Mutating a minibinder against a FeoA family protein

The target was a FeoA family protein from Breoghania sp.

Target sequence: MTSNVRCIPSYPLAMAQPGTALRLASYTCGRNVQRRLIDQGLTVGVALNVMCNDSYDPMIIEVRGIRIGFGKGLAHKVMVAEARV

Starting minibinder: SRELQRIPLEYLDVKDRYRRHVDALIREKIREKGYLTPEVKRAVREFKRAMAEFERLVHRALRAGRADMRRIKRSFRKFLRAFREARRQAEAQ

Predicted complex (target, then binder):
Amino acid sequence: MTSNVRCIPSYPLAMAQPGTALRLASYTCGRNVQRRLIDQGLTVGVALNVMCNDSYDPMIIEVRGIRIGFGKGLAHKVMVAEARV
Amino acid sequence: SRELQRIPLEYLDVKDRYRRHVDALIREKIREKGYLTPEVKRAVREFKRAMAEFERLVHRALRAGRADMRRIKRSFRKFLRAFREARRQAEAQ
């Protein structure tokens, strides 16, 4: 099964909080949505940071210096993992 | 409703993946070194404690049909912090 302990498990972007360097790991959304995310630079492996994740507001992330807003539903369909040092 | 129930189940799946990762990390360290230091044992114990708290909050949300997402997110952050410490200690051994 999982024999490589260097592969940190992923979790939904919706659960991410500021202060941790993250990497996009995968998508669970449909292909049309994936294409839109890719066009915005949200490709597998890309580094990202969470700027704001309040329960009442859209989630804000930063990718390559650009801030992107995420609705709560979509943030559950993008999986992230902690970036290695 | 259905969305609310599906989301907490996904959180339990994430928790299980992290638990299995720590179990594998510890098994590998024992295989490599033959022992665990008190520091590693303590970090693993604290990880399991944080995991149990996160799990309790998620199960409460499932039973209630409502989620205190602020508490769940805070608990998940503590769980990830404990995971990082357990990994750091195991790697330092």
């Amino acid at each position: 099964m999982t024999s490589n302990v260097r592969c940190i498990p992923s979790y939904p972007l919706a659960m991410a909080q500021p202060g941790t360097a993250l990497r996009l790991a995968s998508y669970t959304c449909g292909r049309n949505v994936q294409r839109r995310l890719i066009d915005q630079g949200l490709t597998v492996g890309v580094a990202l940071n969470v700027m704001c994740n309040d329960s009442y507001d859209p989630m804000i992330i930063e990718v390559r210096g650009i801030r992107i807003g995420f609705g709560k539903g979509l943030a559950h369909k993008v999986m992230v993992a902690e970036a290695r040092v | 409703s259905r969305e609310l129930q599906r989301i907490p189940l996904e959180y339990l799946d994430v928790k299980d993946r992290y638990r299995r990762h720590v179990d594998a990390l510890i098994r590998e360290k024992i295989r490599e070194k033959g022992y665990l230091t008190p520091e590693v044992k303590r970090a693993v114990r604290e990880f399991k404690r944080a995991m149990a708290e996160f799990e309790r909050l998620v199960h409460r949300a499932l039973r209630a049909g409502r989620a205190d997402m602020r508490r769940i997110k805070r608990s998940f952050r503590k769980f990830l912090r404990a995971f990082r410490e357990a990994r750091r200690q195991a790697e330092a051994q």

Every structure and outcome that follows came from computation, with nothing measured in an assay.

1. We begin with p.Ile7Leu, in the binder's first helix, where isoleucine rested against the target's His76. Against the running best, at this point the starting design, the mutation likely tied on binding and was set aside. Leucine made the same contact, suggesting that the branching of this hydrophobic side chain mattered little.

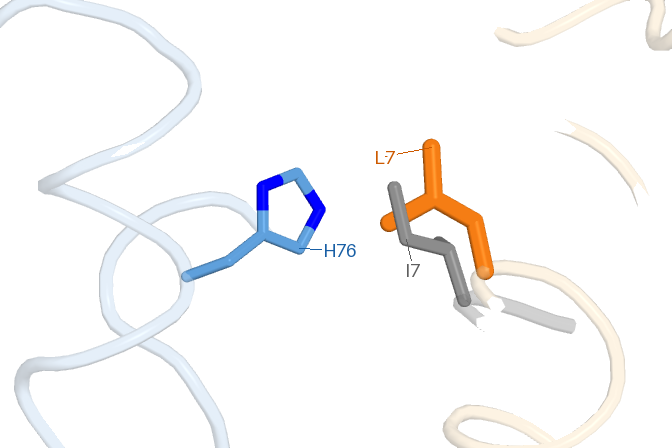
The p.Ile7Leu site beside target His76, with the old side chain in gray, the new one in orange and target residues in blue. The close-ups each come from a single predicted structure, whose polar contacts are dashed; the text counts only contacts that most of the models share.

2. Next came p.Leu80Phe, in the binder's third helix, where leucine packed against the target's Tyr11. Our calculations indicated that it disfavored complex formation, so leucine stayed. Phenylalanine kept Tyr11 and also reached target Glu82, which gained a salt bridge from binder Arg87. Those additions did not explain the loss, though the rigid ring may have fitted less comfortably than leucine.

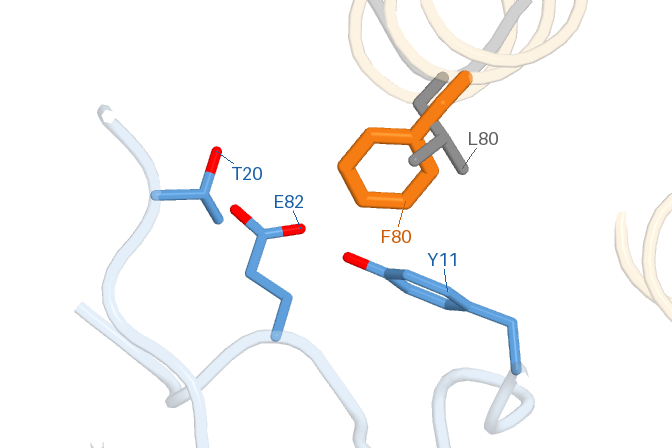
The p.Leu80Phe site with target Tyr11, Thr20 and Glu82.

3. The mutation p.Arg17Tyr replaced a first-helix arginine that hydrogen-bonded to the backbone of target Ser10. Modelled with the target, the variant was seemingly a far weaker binder, and it was dropped. It had no reliable pose from which to read contacts. Arginine's long, flexible side chain may have reached that loop backbone in a way tyrosine could not.

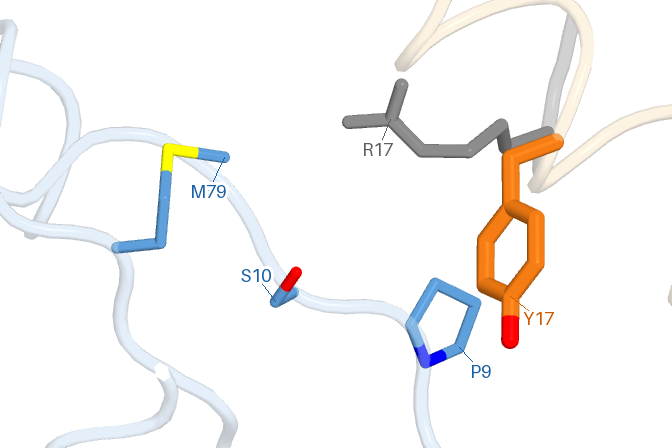
The p.Arg17Tyr site with target Pro9, Ser10 and Met79.

4. With p.Arg70Lys we turn to a third-helix residue that only grazed the target's Ser55. Predicted affinity was neither gained nor lost, and the running best stood. Lysine was just as peripheral. The bond from binder Arg17 to Ser10 disappeared in this model, a caution against reading too much into any single hydrogen bond.

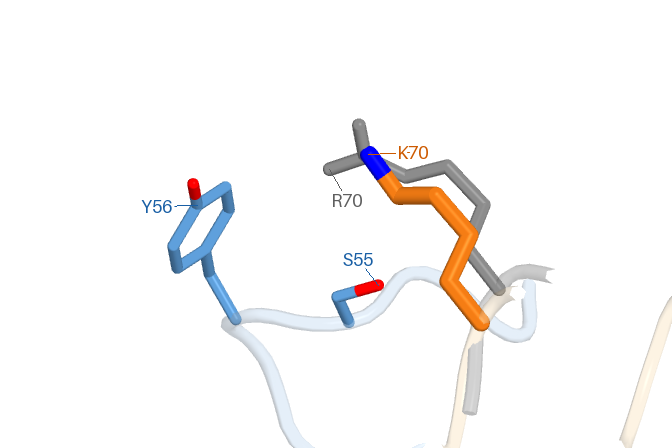
The p.Arg70Lys site with target Ser55 and Tyr56.

5. This round tested p.Leu25His, in the first helix, where leucine lay against the target's Val5. The binder's computed hold on the target was much weaker, and the mutation was discarded. The variant could not be placed with confidence. A polar imidazole was probably a poor partner for valine, which offers only hydrocarbon.

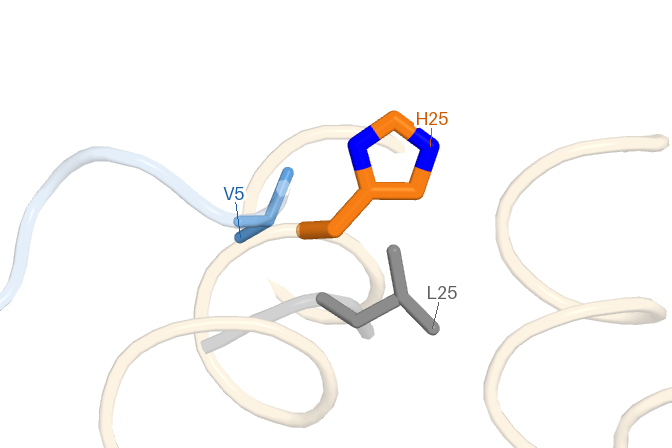
The p.Leu25His variant laid onto the earlier design's pose, beside target Val5.

6. The mutation p.Arg70Ala removed the charge and most of the side chain that brushed target Ser55. Binding was predicted to hold, leaving the running best unchanged. Alanine also made only glancing contact. Since arginine, lysine and alanine all performed alike, this position apparently contributed little.

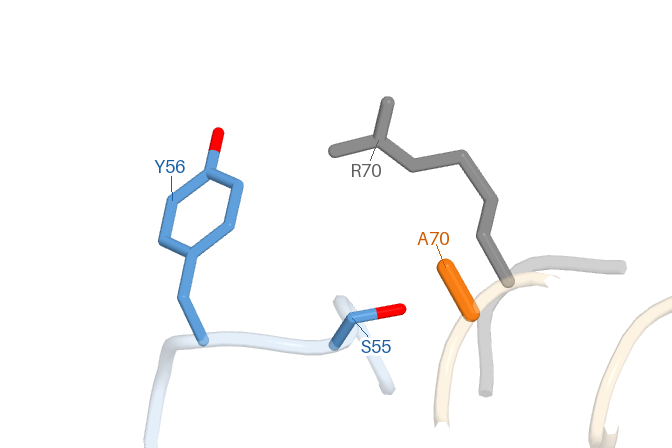
The p.Arg70Ala site with target Ser55 and Tyr56.

7. Here p.Glu28Arg and p.Arg84Glu came together. Glu28, in the first helix, skimmed target Val5, while Arg84, in the third, hydrogen-bonded to target Thr20 and formed a packed salt bridge with Glu82. Against the running best, the pair likely lost on binding and was not kept. Arg28 settled onto Val5, and binder Glu91 paired with the target's own Arg84, but the new Glu84 sat close to the equally negative Glu82. The binder also lost its Phe54 contact with Met15 and its Lys73 bond to Asn53. Charge repulsion was a plausible cause, although neither mutation was tested alone.

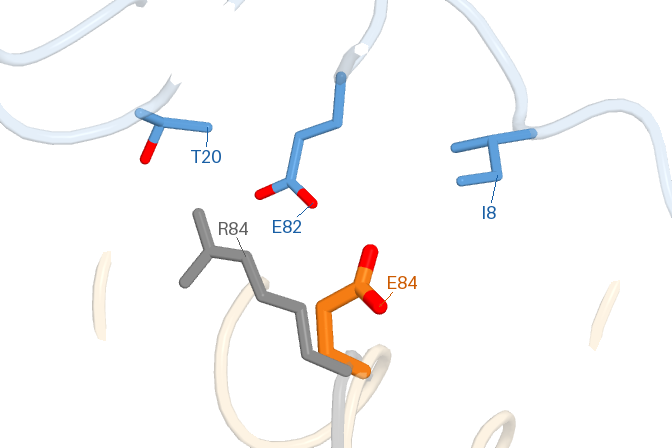
The p.Arg84Glu site with target Ile8, Thr20 and Glu82.

8. The mutation p.Phe76Leu altered a third-helix ring that contacted both Tyr11 and Met15 of the target. Our calculations indicated that it strongly disfavored complex formation, so phenylalanine remained. No dependable pose emerged. Being hydrophobic was evidently not enough here, and leucine may have lacked the reach and flat face to cover both partners.

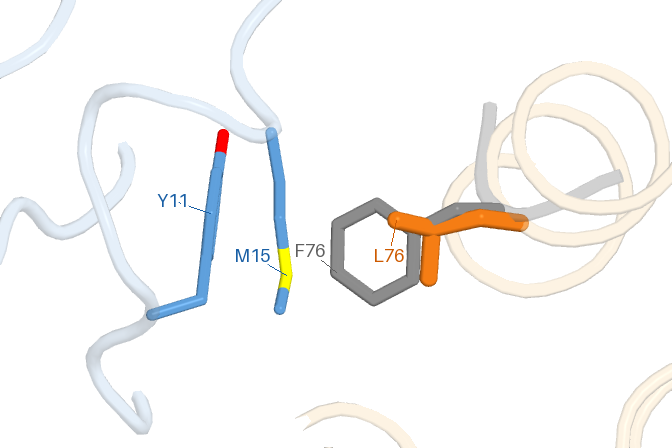
The p.Phe76Leu site with target Tyr11 and Met15.

9. With p.Arg84His we return to the binder arginine that engaged target Thr20 and Glu82. The modelled variant was seemingly no different as a binder and was not adopted. Histidine hydrogen-bonded to Glu82 and leaned on target Ile8, while binder Phe83 shifted from Ile8 to Pro9. A hydrogen-bonding partner for Glu82 could apparently stand in for the salt bridge.

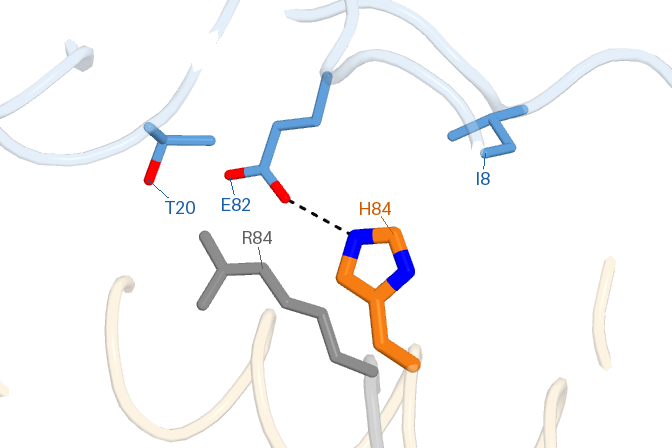
The p.Arg84His site with target Ile8, Thr20 and Glu82.

10. This round combined p.Tyr18His and p.Phe83His. Tyr18, in the first helix, packed against target Pro9 and Tyr11 and bonded to the Pro9 backbone; Phe83, in the third, rested on Ile8. Predicted affinity was gained, and the variant became the running best. His18 retained only the Pro9 packing, and His83 lightly touched that same proline. Binder Arg87 gained a salt bridge with Glu82, while the Phe54 contact with Met15 and the Lys73 bond to Asn53 vanished. Smaller rings may have accommodated the target's loop better, but the contacts offered no clear explanation, and neither mutation could be credited separately.

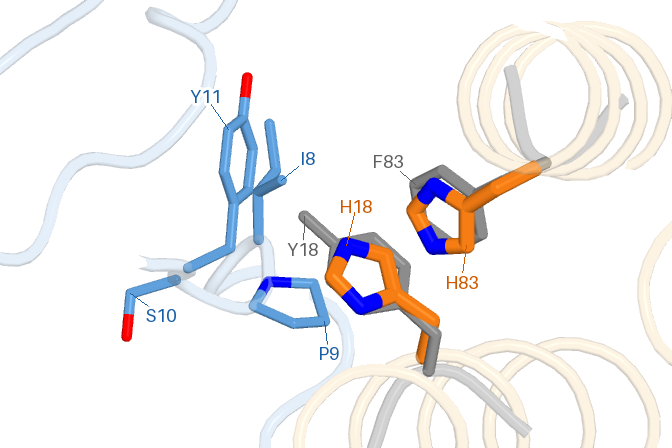
The p.Tyr18His and p.Phe83His sites with target Ile8, Pro9, Ser10 and Tyr11.

11. Next were p.Arg17Phe and p.Leu25Glu, replacing the first helix's hydrogen-bond donor to target Ser10 and its hydrophobic partner for Val5. The binder's predicted hold was far weaker, and both were dropped. The pose was too uncertain to interpret. Phenylalanine's side chain cannot donate that bond, and glutamate would bring a charge beside valine, so either could have been responsible.

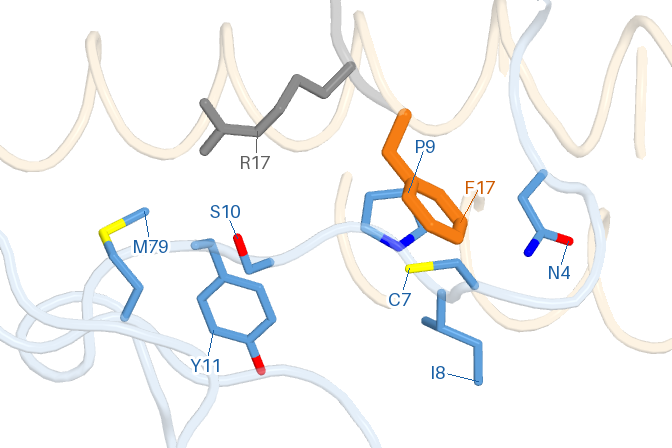
The p.Arg17Phe variant laid onto the earlier design's pose, near target Pro9, Ser10 and Tyr11.

12. The mutations p.Arg70Lys and p.Arg77Trp both lay in the third helix. Arg70 now had no consistent target contact, and Arg77 just reached target Gln17. Computed binding improved, and both entered the running best. Lys70 merely grazed Ser55, whereas Trp77 hydrogen-bonded to the Met15 backbone and spread across Ala16, Gln17 and Pro18. Elsewhere, binder Glu10 met Pro12, Lys73 regained Asn53 and Arg81 bonded to Gln17, while Arg84 released Thr20. Lysine alone had been neutral in the starting design, so the likelier contributor was tryptophan, whose indole offers both a broad face and a hydrogen-bond donor. It was never tested alone, however.

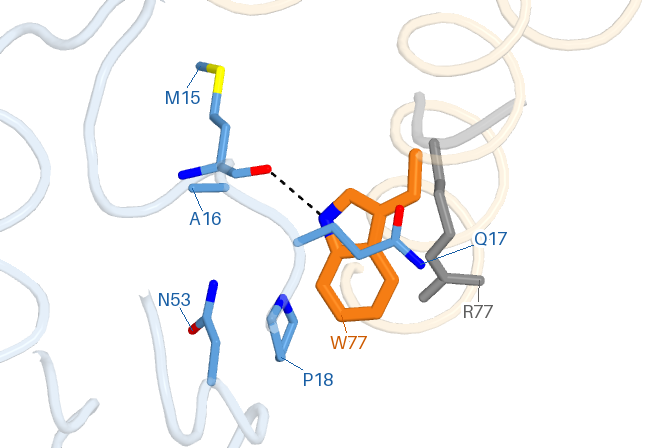
The p.Arg77Trp site with target Met15, Ala16, Gln17, Pro18 and Asn53.

13. The mutation p.Tyr11Leu changed the binder's own Tyr11, a first-helix residue lying against target Met15. Against the running best, it likely won on binding and was carried forward. Leucine kept Met15, binder Lys73 joined it there, and His18 picked up the target's Tyr11. The contacts from Glu10 to Pro12 and from Arg81 to Gln17 were lost. A smaller, wholly nonpolar side chain may have let its neighbors settle more closely around the methionine.

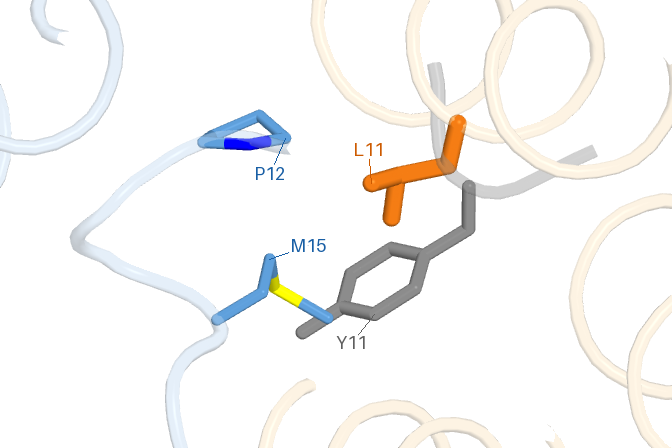
The p.Tyr11Leu site with target Pro12 and Met15.

14. Now consider p.Phe76Met with p.Arg87Tyr, both in the third helix. Phe76 covered target Tyr11 and Met15, while Arg87 lay along Ile8 and formed a salt bridge with Glu82. Our calculations indicated that the pair disfavored complex formation, and it was set aside. Methionine kept both partners, but Tyr87 only brushed Val5 and Ile8. Binder His18 and His21 gained bonds to the target's loop backbone, while His18 left Tyr11 and Leu25 left Val5. Losing the ring, the salt bridge or both may have outweighed the new bonds.

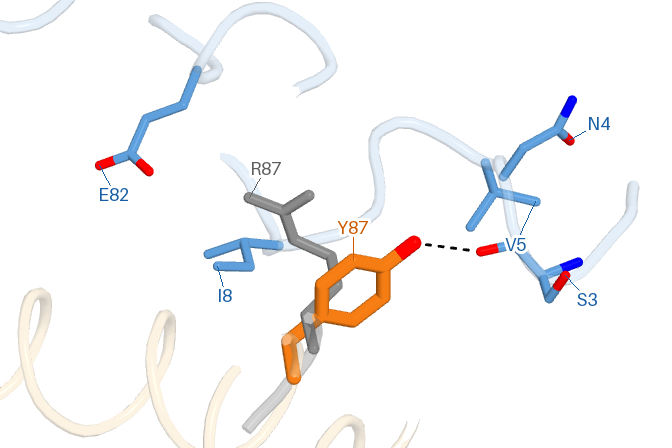
The p.Arg87Tyr site with target Val5, Ile8 and Glu82.

15. The mutation p.Leu80Phe was tried again in the updated design, where leucine still contacted target Tyr11. The modelled variant was seemingly a weaker binder, so the running best stood. Phenylalanine touched Tyr11, Thr20 and Glu82. With the same result in two backgrounds, the site appeared to prefer leucine's size and shape, even though the ring reached more of the target.

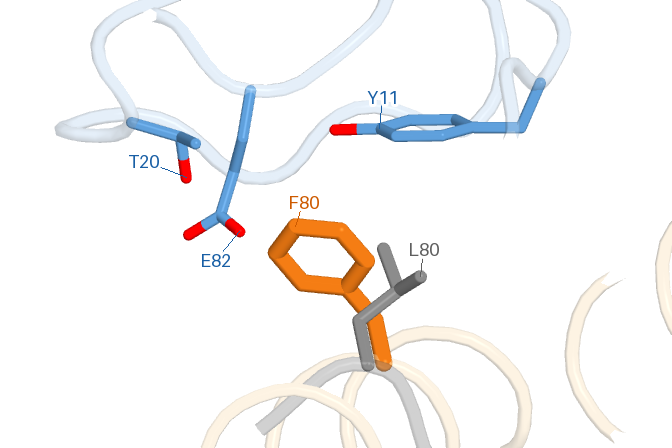
The p.Leu80Phe site with target Tyr11, Thr20 and Glu82.

16. This round paired p.Phe76Glu with p.Arg87Leu, replacing the ring against target Tyr11 and Met15 and the arginine against Ile8 and Glu82. Much of the predicted affinity was lost, and neither was retained. The calculation gave no trustworthy pose. Glutamate would put a charge on a hydrophobic patch, and leucine could not form the salt bridge, but their effects could not be separated.

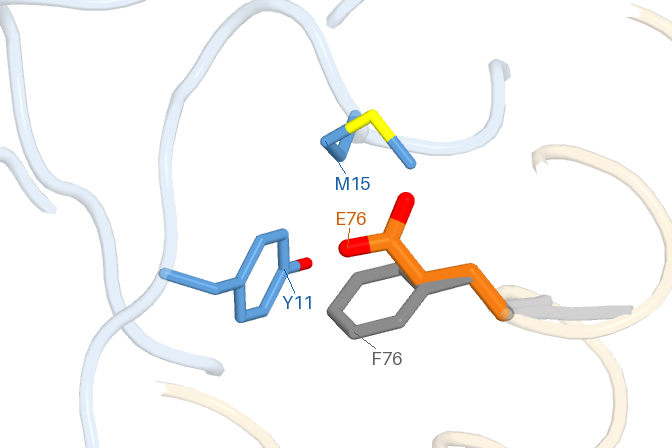
The p.Phe76Glu variant laid onto the earlier design's pose, with target Tyr11 and Met15.

17. Here p.Arg17Leu accompanied p.Leu80Phe. Arg17 had bonded to the backbone of target Ser10, and Leu80 had packed against Tyr11. The binder's computed hold was far weaker, and the pair was rejected. Leu17 lay on Pro9, and Phe80 touched Ile8, Tyr11 and Glu82. Binder Val14 gained Pro12, and His18 traded Tyr11 for backbone bonds to Pro9 and Ser10, while Trp77 lost Ala16 and its bond to Met15. The drop exceeded that of p.Leu80Phe alone, suggesting that removing Arg17 carried its own cost.

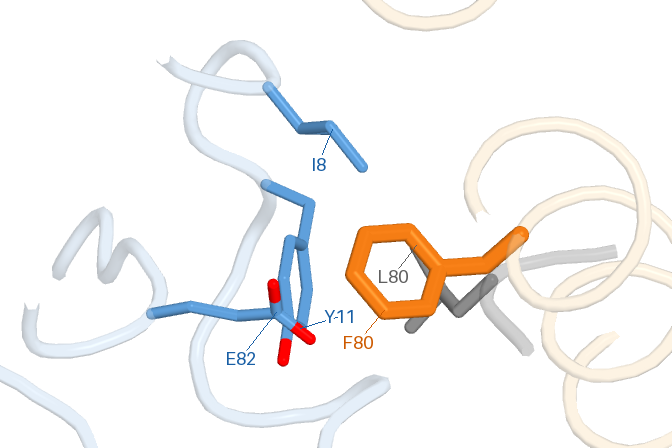
The p.Leu80Phe site with target Ile8, Tyr11 and Glu82.

The best design overall was that of round 13, carrying p.Tyr11Leu, p.Tyr18His, p.Arg70Lys, p.Arg77Trp and p.Phe83His. Its predicted binding was far better than that of the starting design, and its interface was modelled with confidence.

Final sequence: SRELQRIPLELLDVKDRHRRHVDALIREKIREKGYLTPEVKRAVREFKRAMAEFERLVHRALRAGRADMKRIKRSFWKFLRAHREARRQAEAQ

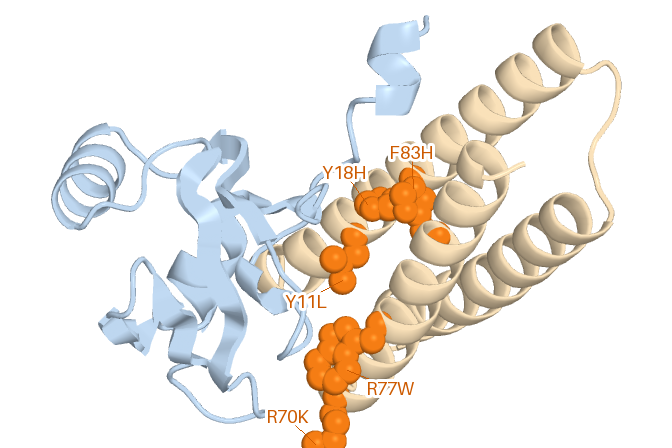
The whole final complex, with the target in pale blue, the binder in pale orange and the side chains that differ from the start as orange spheres.

So what did this target want? The predictions favored hydrophobic cover for its Tyr11 and Met15, supplied by binder Phe76, Leu80, Val14 and Leu11, with leucine preferred to tyrosine at 11. They also favored the design with Trp77 spanning the target's Met15 to Pro18. Along the target's stretch from Val5 to Ser10, they favored Arg17 reaching the backbone, the histidine pair at 18 and 83 beside Pro9, and nonpolar Leu25 against Val5, with His21 contacting that stretch too. Target Glu82 was best served by positive or hydrogen-bonding partners: arginine or histidine at binder position 84, and arginine at 87. Positions 7 and 70 tolerated the substitutions tried.

The predictions argued against aromatic or aliphatic replacements for Arg17, polar residues at 25, giving up the ring at 76, and phenylalanine at 80. With less certainty, because these mutations came in pairs, they also argued against placing an acid beside Glu82 or removing the charge at 87.